# Refining an antibody Fv against a ferredoxin-type domain

The surface this antibody covers is a patchwork of short helices and cysteine-bearing loops, with charged side chains scattered among nonpolar ones. It belongs to a 4Fe-4S ferredoxin-type domain-containing protein from Bacteroidota. All structures and outcomes here are computed rather than measured, so real binding may differ.

Target: MVRSDLKKSYNQKQIFSDNTNKNVFPEINYSICKVCGICVKACTVGAITLLNKKVVINKEKCTKCSNCVEACPKNAIILN

Starting Fv: VH: EVQLLESGGGVVQPGGSLRLSCAASGFLLRGRMINWVRQAPGRGLEWVSAIYGRGGTTYYADSVKGRFTISRDNSKNTLYLQMNSLRAEDTAVYYCAKYLKRSYSSGENYSVIYWGQGTLVTVSS VL: DIVMTQSPLSLPVTPGEPASISCRSSQSLLEGYESDILDWYLQKPGQSPQLLIYLNDDRASGVPDRFSGSGSGTDFTLKISRVEAEDVGVYYCMQNFDDLRTFGQGTRLEIK

Predicted starting complex, target first:
């Protein structure tokens, strides 16, 4: 059974306005990021790299596909 | 409530084809990562395929590559697995599974995997 | 493919005692990052699998703190500090490091 707080987050209105459908650049919340590298591997255009123990997004290469947002298990990558 | 409901399983001869469906409710499939995972009778779990992102990037296990095709229809909020050239070793219960995650302002990071009930595919002559 | 190897495959445990399940990957799940991309699942009898641990040591929501994950690189351990009757089932580790996901073969935990 889905937990009650997950149901609160996924009501019909919230589901239809899911951020993964937006065409904007992703941003990394470094206070939440666990530096696991999943987003680097999820990025099919090589726009995300590890630099000095931080994952960084090259906005010139980014196609705004949102693969990294969906892949991040900590929800550290958001669409503004 | 979030629900995944698989269908389309059945008995088929080797070399045959089936299309499995996974109807999602309580969330939109568009842009989301969702997986097919199978479990042969009396055996462990085996990941089969995934689709995610707005561009619908797809991935397949080597054991099914070239024979299976994952796709989704966003207007029907439904995931599909087209299975061609079926073999006896493809006999399994097939699940669709969605990794659900949510962060709250309290700093809580919420993760759960939502699985369907499964649909049985039997490949036998 | 990254091969995940679990041991033991069968684990009889007395209620109230600790349990430990090992998982080894055929290659490092870290590669210069800071968190291993290793998940643990429990499949209780007659149920679909449920997530216990992700990123090696983060508990999924609702999972009791008697479950913990540890290890790094290629060697990982799931520990249950005190086994309870509801912990019966098959435990799987899974790597989510590359584009292809792979499960270990499973560890059946039983009450003896």

Binder residues are labelled VH or VL and numbered sequentially along each chain, not by an antibody convention. Each trial modifies the template, the best design so far.

## The VH loops and the target's C-terminal region

Trial 1 combines VH R30→S, K101→R and Y110→A. Only K101, in CDR-H3, has steady contacts, hydrogen-bonding to target N75 and the backbone of V69, E70 and C72. With these changes, the binder is predicted to bind as before, and the template stays. In a shifted pose, VH R101 keeps the bond to target N75 and rests against V69 but loses the backbone bonds, which suggests they are replaceable.

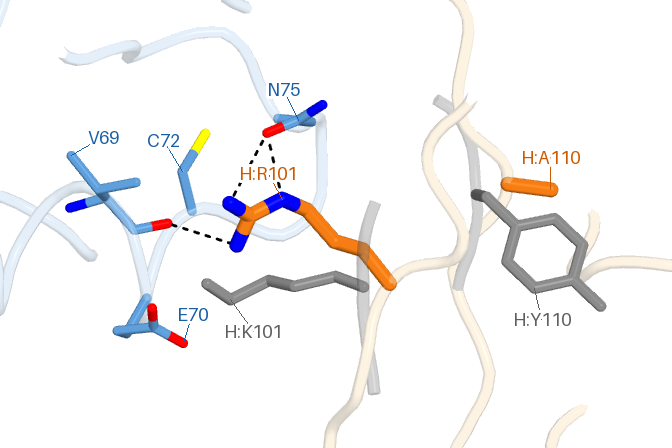
VH K101→R and Y110→A, with old side chains gray, new ones orange, and target V69, E70, C72 and N75 blue. In every panel, a dashed line is a polar contact in that particular model; the text follows the consensus of the predictions, so the two can differ.

Trial 2 makes VH G55→E in CDR-H2, where the glycine has no lasting contact. The variant outperforms the template in predicted binding and replaces it. The pose adjusts, and VH E55 hydrogen-bonds to target N67, probably helping by offering the amide an acceptor that glycine cannot extend.

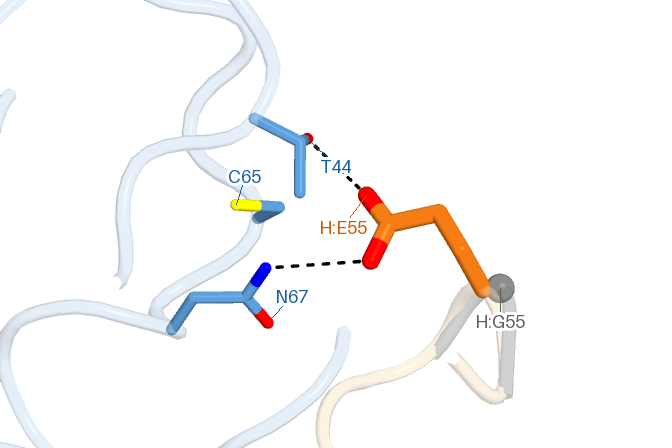
VH G55→E beside target T44, C65 and N67.

Trial 3 tries VH L28→S, R30→S and K101→R. In this template the first two lack steady contacts, while K101 bonds to the backbone of target V69 and C72. Were the binder to take these on, the expected result would be essentially unchanged binding, so the template stands. VH R101 keeps those bonds and adds one to the backbone of target E70. Either long cationic side chain seems to suit these carbonyls.

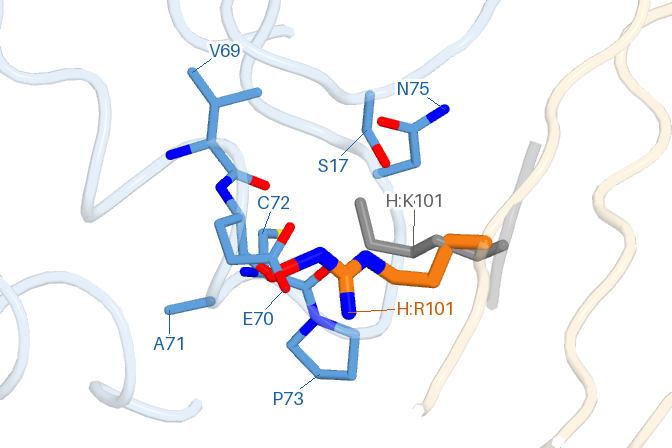
VH K101→R among target V69, E70, C72, P73 and N75.

## CDR-L1 and the target's K34–C36 loop

Trial 4 joins VH E55→K and N109→T with VL E34→F. VH E55 bonds to target N67, VH N109 grazes target K74 and N75, and VL E34 pairs backbones with target V35. Predicted affinity comes out behind the template's. VL F34 preserves the pairing and reaches target K53, but VH K55 loses the N67 bond. That loss is a plausible cause, though the changes are not separated.

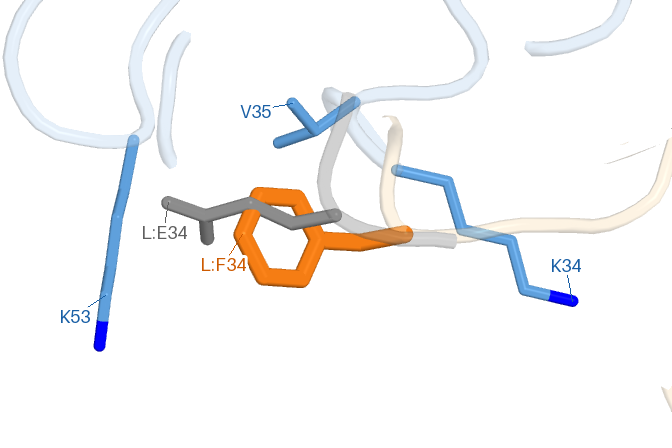
VL E34→F with target K34, V35 and K53.

Trial 5 makes VL S35→G. The serine nestles against target K34 and C36, hydrogen-bonding to the backbone of K34 and V35. As a result of this change, predicted affinity is lost. Glycine makes neither bond, and as the pose shifts VH E55 lets go of target N67. The serine probably both supplies a hydroxyl and steadies the loop for backbone pairing.

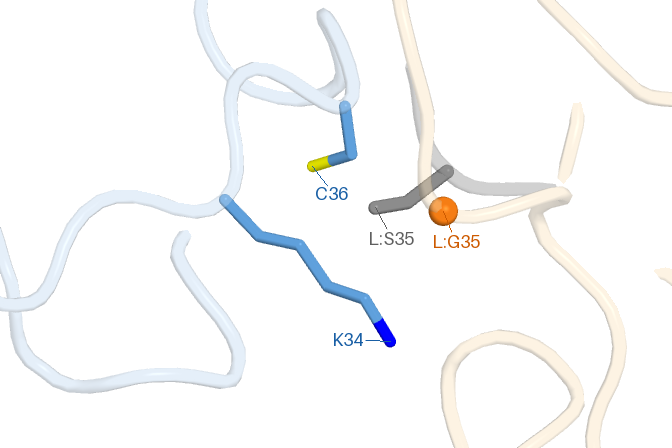
VL S35→G next to target K34 and C36.

## Around target P73, K74 and N75

Trial 6 pairs VH R30→Y with R102→Q. R30 has no stable partner, and R102 bonds through its backbone to target N75. With the template as baseline, modelled affinity stays about level, and neither change is kept. VH Y30 only brushes target N19, and VH Q102 skims target L6 and N75, so neither arginine appears essential at this stage.

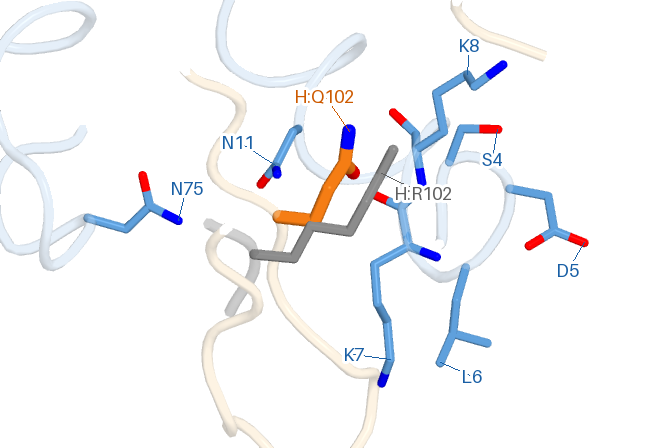
VH R102→Q with target L6, K7, N11 and N75.

Trial 7 makes VH G26→V and VL Y54→S. The glycine has no steady contact, whereas the framework tyrosine lies against target P73 and K74. The binder is now predicted to bind less readily. VH V26 merely grazes target F16, and VL S54 loses the tyrosine's contacts. An aromatic ring suits proline and the aliphatic stem of lysine, making its removal the likelier cause.

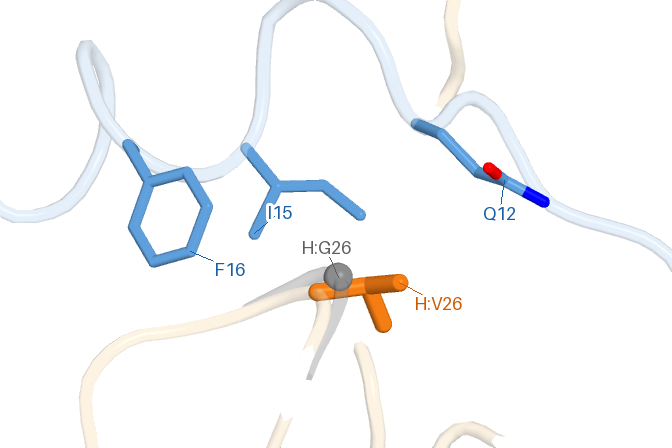
VH G26→V near target Q12, I15 and F16.

Trial 8 combines VH N35→R, at a position without steady contact, and VL L55→D, whose leucine sits among target K34, C36, P73 and K74. In prediction, this pair underperforms the template by a wide margin. The complex cannot be placed reliably, so new contacts are unknown. Burying a carboxylate in place of leucine could be costly, but the bulky arginine might also disturb the Fv itself.

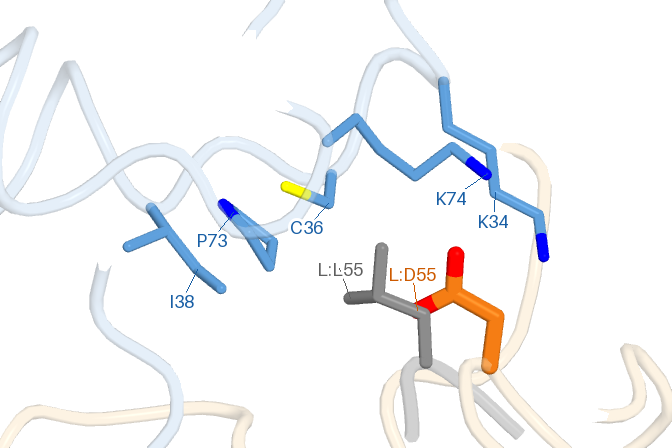
VL L55→D, laid onto the template's pose, with target K34, C36, I38, P73 and K74.

## CDR-L3 and the VH rim

Trial 9 introduces VH S105→Y and VL D99→L, replacing residues that make no steady contact. Adopting them would be expected to improve binding, and this variant becomes the template. VL L99 settles against target A42, while VH Y105 finds no lasting partner and VH K101 loses close contact with target C72, P73 and N75 as the pose moves. Leucine plausibly suits the nonpolar patch at target A42 better than aspartate, although neither change is tested alone.

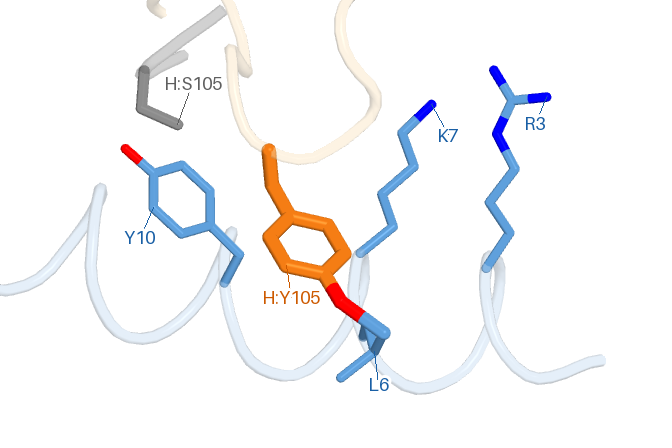
VH S105→Y with target R3, L6, K7 and Y10.

Trial 10 makes VH F27→S, M33→A and Y110→E. F27 brushes target I15, the M33 backbone bonds to target E70, and Y110 has no steady contact. Computed affinity comes out ahead, and all three changes pass into the template. VH A33 now lies against target E70 and VH Y52 against target A71, while the backbones of VH G53 and R54 bond to target E70 and C65, respectively. Losses include the salt bridge from VH K98 to target E70. The smaller alanine may let CDR-H2 seat more closely, but the gain belongs to the whole set.

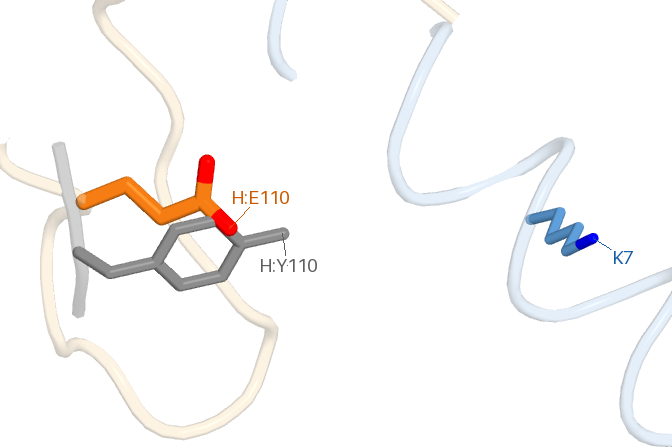
VH Y110→E with target K7.

## The CDR-H1 and CDR-L1 flanks

Trial 11 brings together VH L28→Y, VH Y52→K and VL Y33→L. The leucine skims target N19, VH Y52 rests on target E70 and A71, and VL Y33 spreads across target V35, C36, G37, V40 and L50. As a result, much predicted affinity is lost. VH Y28 reaches target F16 and D18, but VH K52 disengages and VL L33 retains only target C36. Losing the broad faces of both original tyrosines probably outweighs the new contacts.

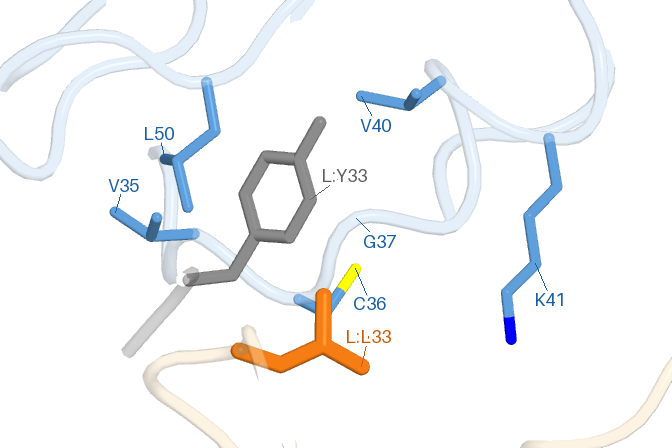
VL Y33→L with target V35, C36, G37, V40 and L50.

Trial 12 tests VH R32→I with VL S35→R and L99→I. VH R32 lightly meets target E70 and N75, VL S35 bonds to the backbone of target K34 and V35, and VL L99 covers target I38 and A42. Relative to the template, the set sharply lowers predicted affinity. VH I32 bonds through its backbone to target E70, and VL I99 moves to target K41. VL R35 loses the serine's bonds and puts positive charge beside target K34, whose salt bridge to VL D57 disappears. Repulsion likely contributes.

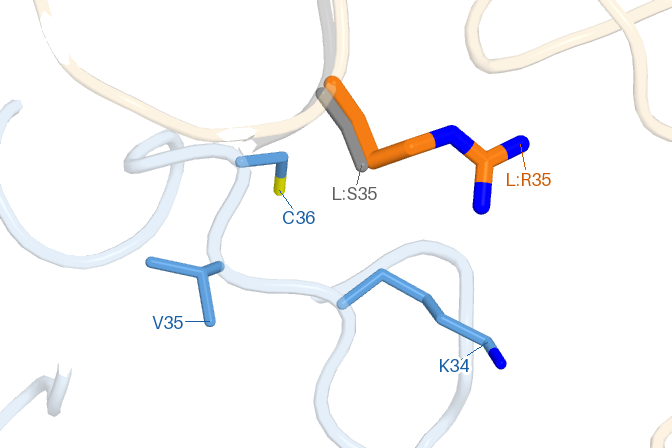
VL S35→R facing target K34, V35 and C36.

## CDR-H3 and the target's N-terminal helix

Trial 13 makes VH L100→S, where the leucine only grazes target Q14. The binder is expected to bind much as before, and the template is retained. VH S100 just brushes target N75, suggesting that this peripheral position needs no hydrophobic side chain.

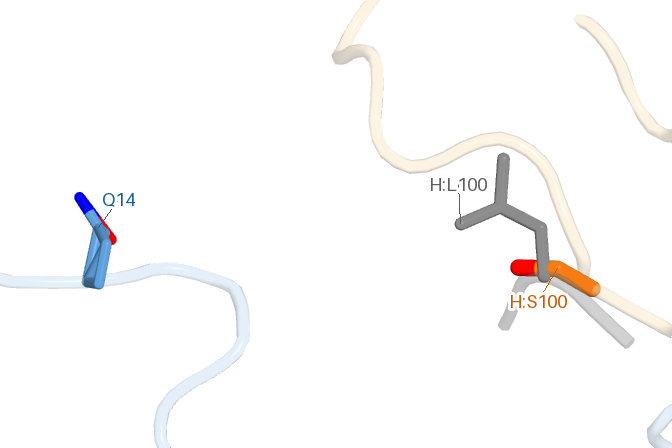
VH L100→S near target Q14.

## The charges at target E70 and K34

Trial 14 combines VH L28→V and R32→K with VL S35→R. The VH residues make glancing contacts, L28 with target N19 and R32 with target E70 and N75, while the serine holds the backbone of target K34 and V35. The variant is predicted to underperform the template. VH V28 has no steady partner, and VH K32 gains a salt bridge to target E70 as VH A33 and G53 lose their hold on it. VL R35 again trades hydrogen bonds for a like-charge encounter with target K34, a likely liability.

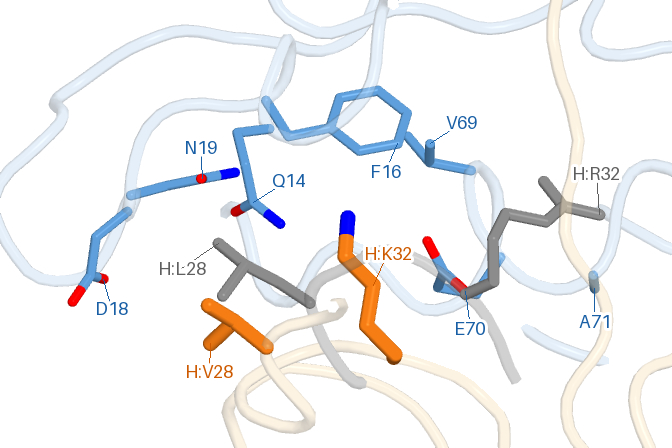
VH R32→K and L28→V with target F16, D18, N19 and E70.

Trial 15 makes VL S35→D, N96→Q and F97→I. S35 has the same backbone partners, N96 skims target I38, and the F97 backbone bonds to target K41. Were the binder to take these on, the predicted result would be a loss of binding. VL Q96 still skims target I38, VL I97 loses contact, and VL D35 forms a salt bridge with target K34 but lacks the serine's bonds. Complementary charge seems a poor substitute for those bonds, although the CDR-L3 changes may share responsibility.

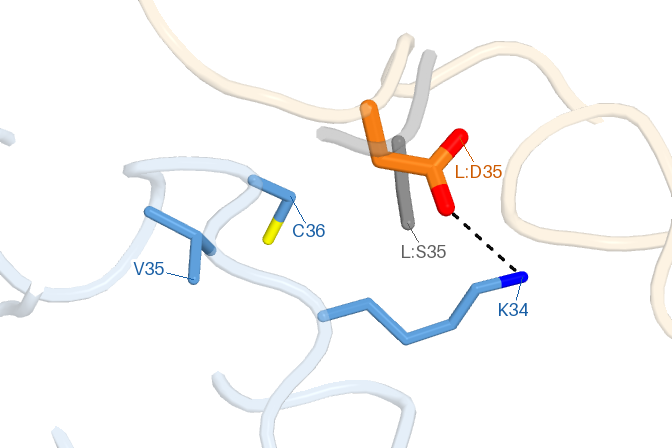
VL S35→D with target K34, V35 and C36.

## The interface as a whole

The best design comes from trial 10 and is predicted to bind far better than the start. It carries VH F27→S, M33→A, G55→E, S105→Y and Y110→E, plus VL D99→L.

Final Fv: VH: EVQLLESGGGVVQPGGSLRLSCAASGSLLRGRAINWVRQAPGRGLEWVSAIYGREGTTYYADSVKGRFTISRDNSKNTLYLQMNSLRAEDTAVYYCAKYLKRSYYSGENESVIYWGQGTLVTVSS VL: DIVMTQSPLSLPVTPGEPASISCRSSQSLLEGYESDILDWYLQKPGQSPQLLIYLNDDRASGVPDRFSGSGSGTDFTLKISRVEAEDVGVYYCMQNFDLLRTFGQGTRLEIK

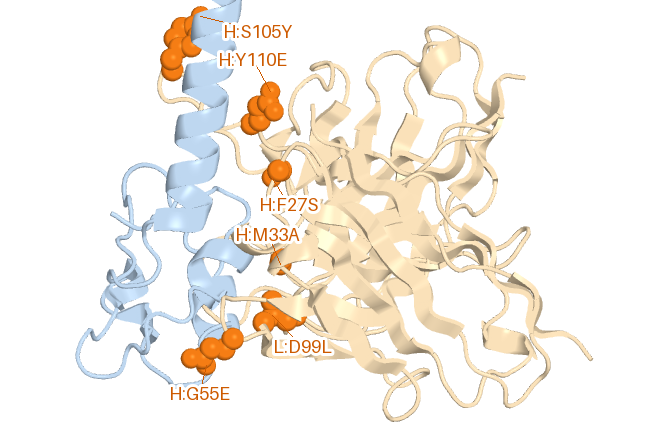
The final complex, with the target pale blue, the binder pale orange and the changed side chains as orange spheres.

On the VL side, the predictions favor a small hydrogen-bonding serine at 35 against the backbone of target K34 and V35, with a broad tyrosine at VL 33. They favor VL Y54 and L55 over target P73 and K74, and VL L99 over target I38 and A42, though the evidence for these tyrosines and leucines comes from combined changes. Acidic VL E31, D57 and D58 pair with target lysines but are never varied.

On the VH side, the favored arrangement places small A33 and aromatic Y52 against target E70, with the CDR-H2 backbone bonding to target C65, S66 and E70. Glutamate at VH 55 helps predicted binding when introduced, although VH T57 is the partner of target N67 in the final model. VH 30, 100 and 102 look tolerant, and VH 101 accepts lysine or arginine.

The predictions argue against stripping the contacting tyrosines, putting charge at VL 55 or placing a cation beside target K34. They also caution against giving up hydrogen bonds to the target's backbone in exchange for a salt bridge.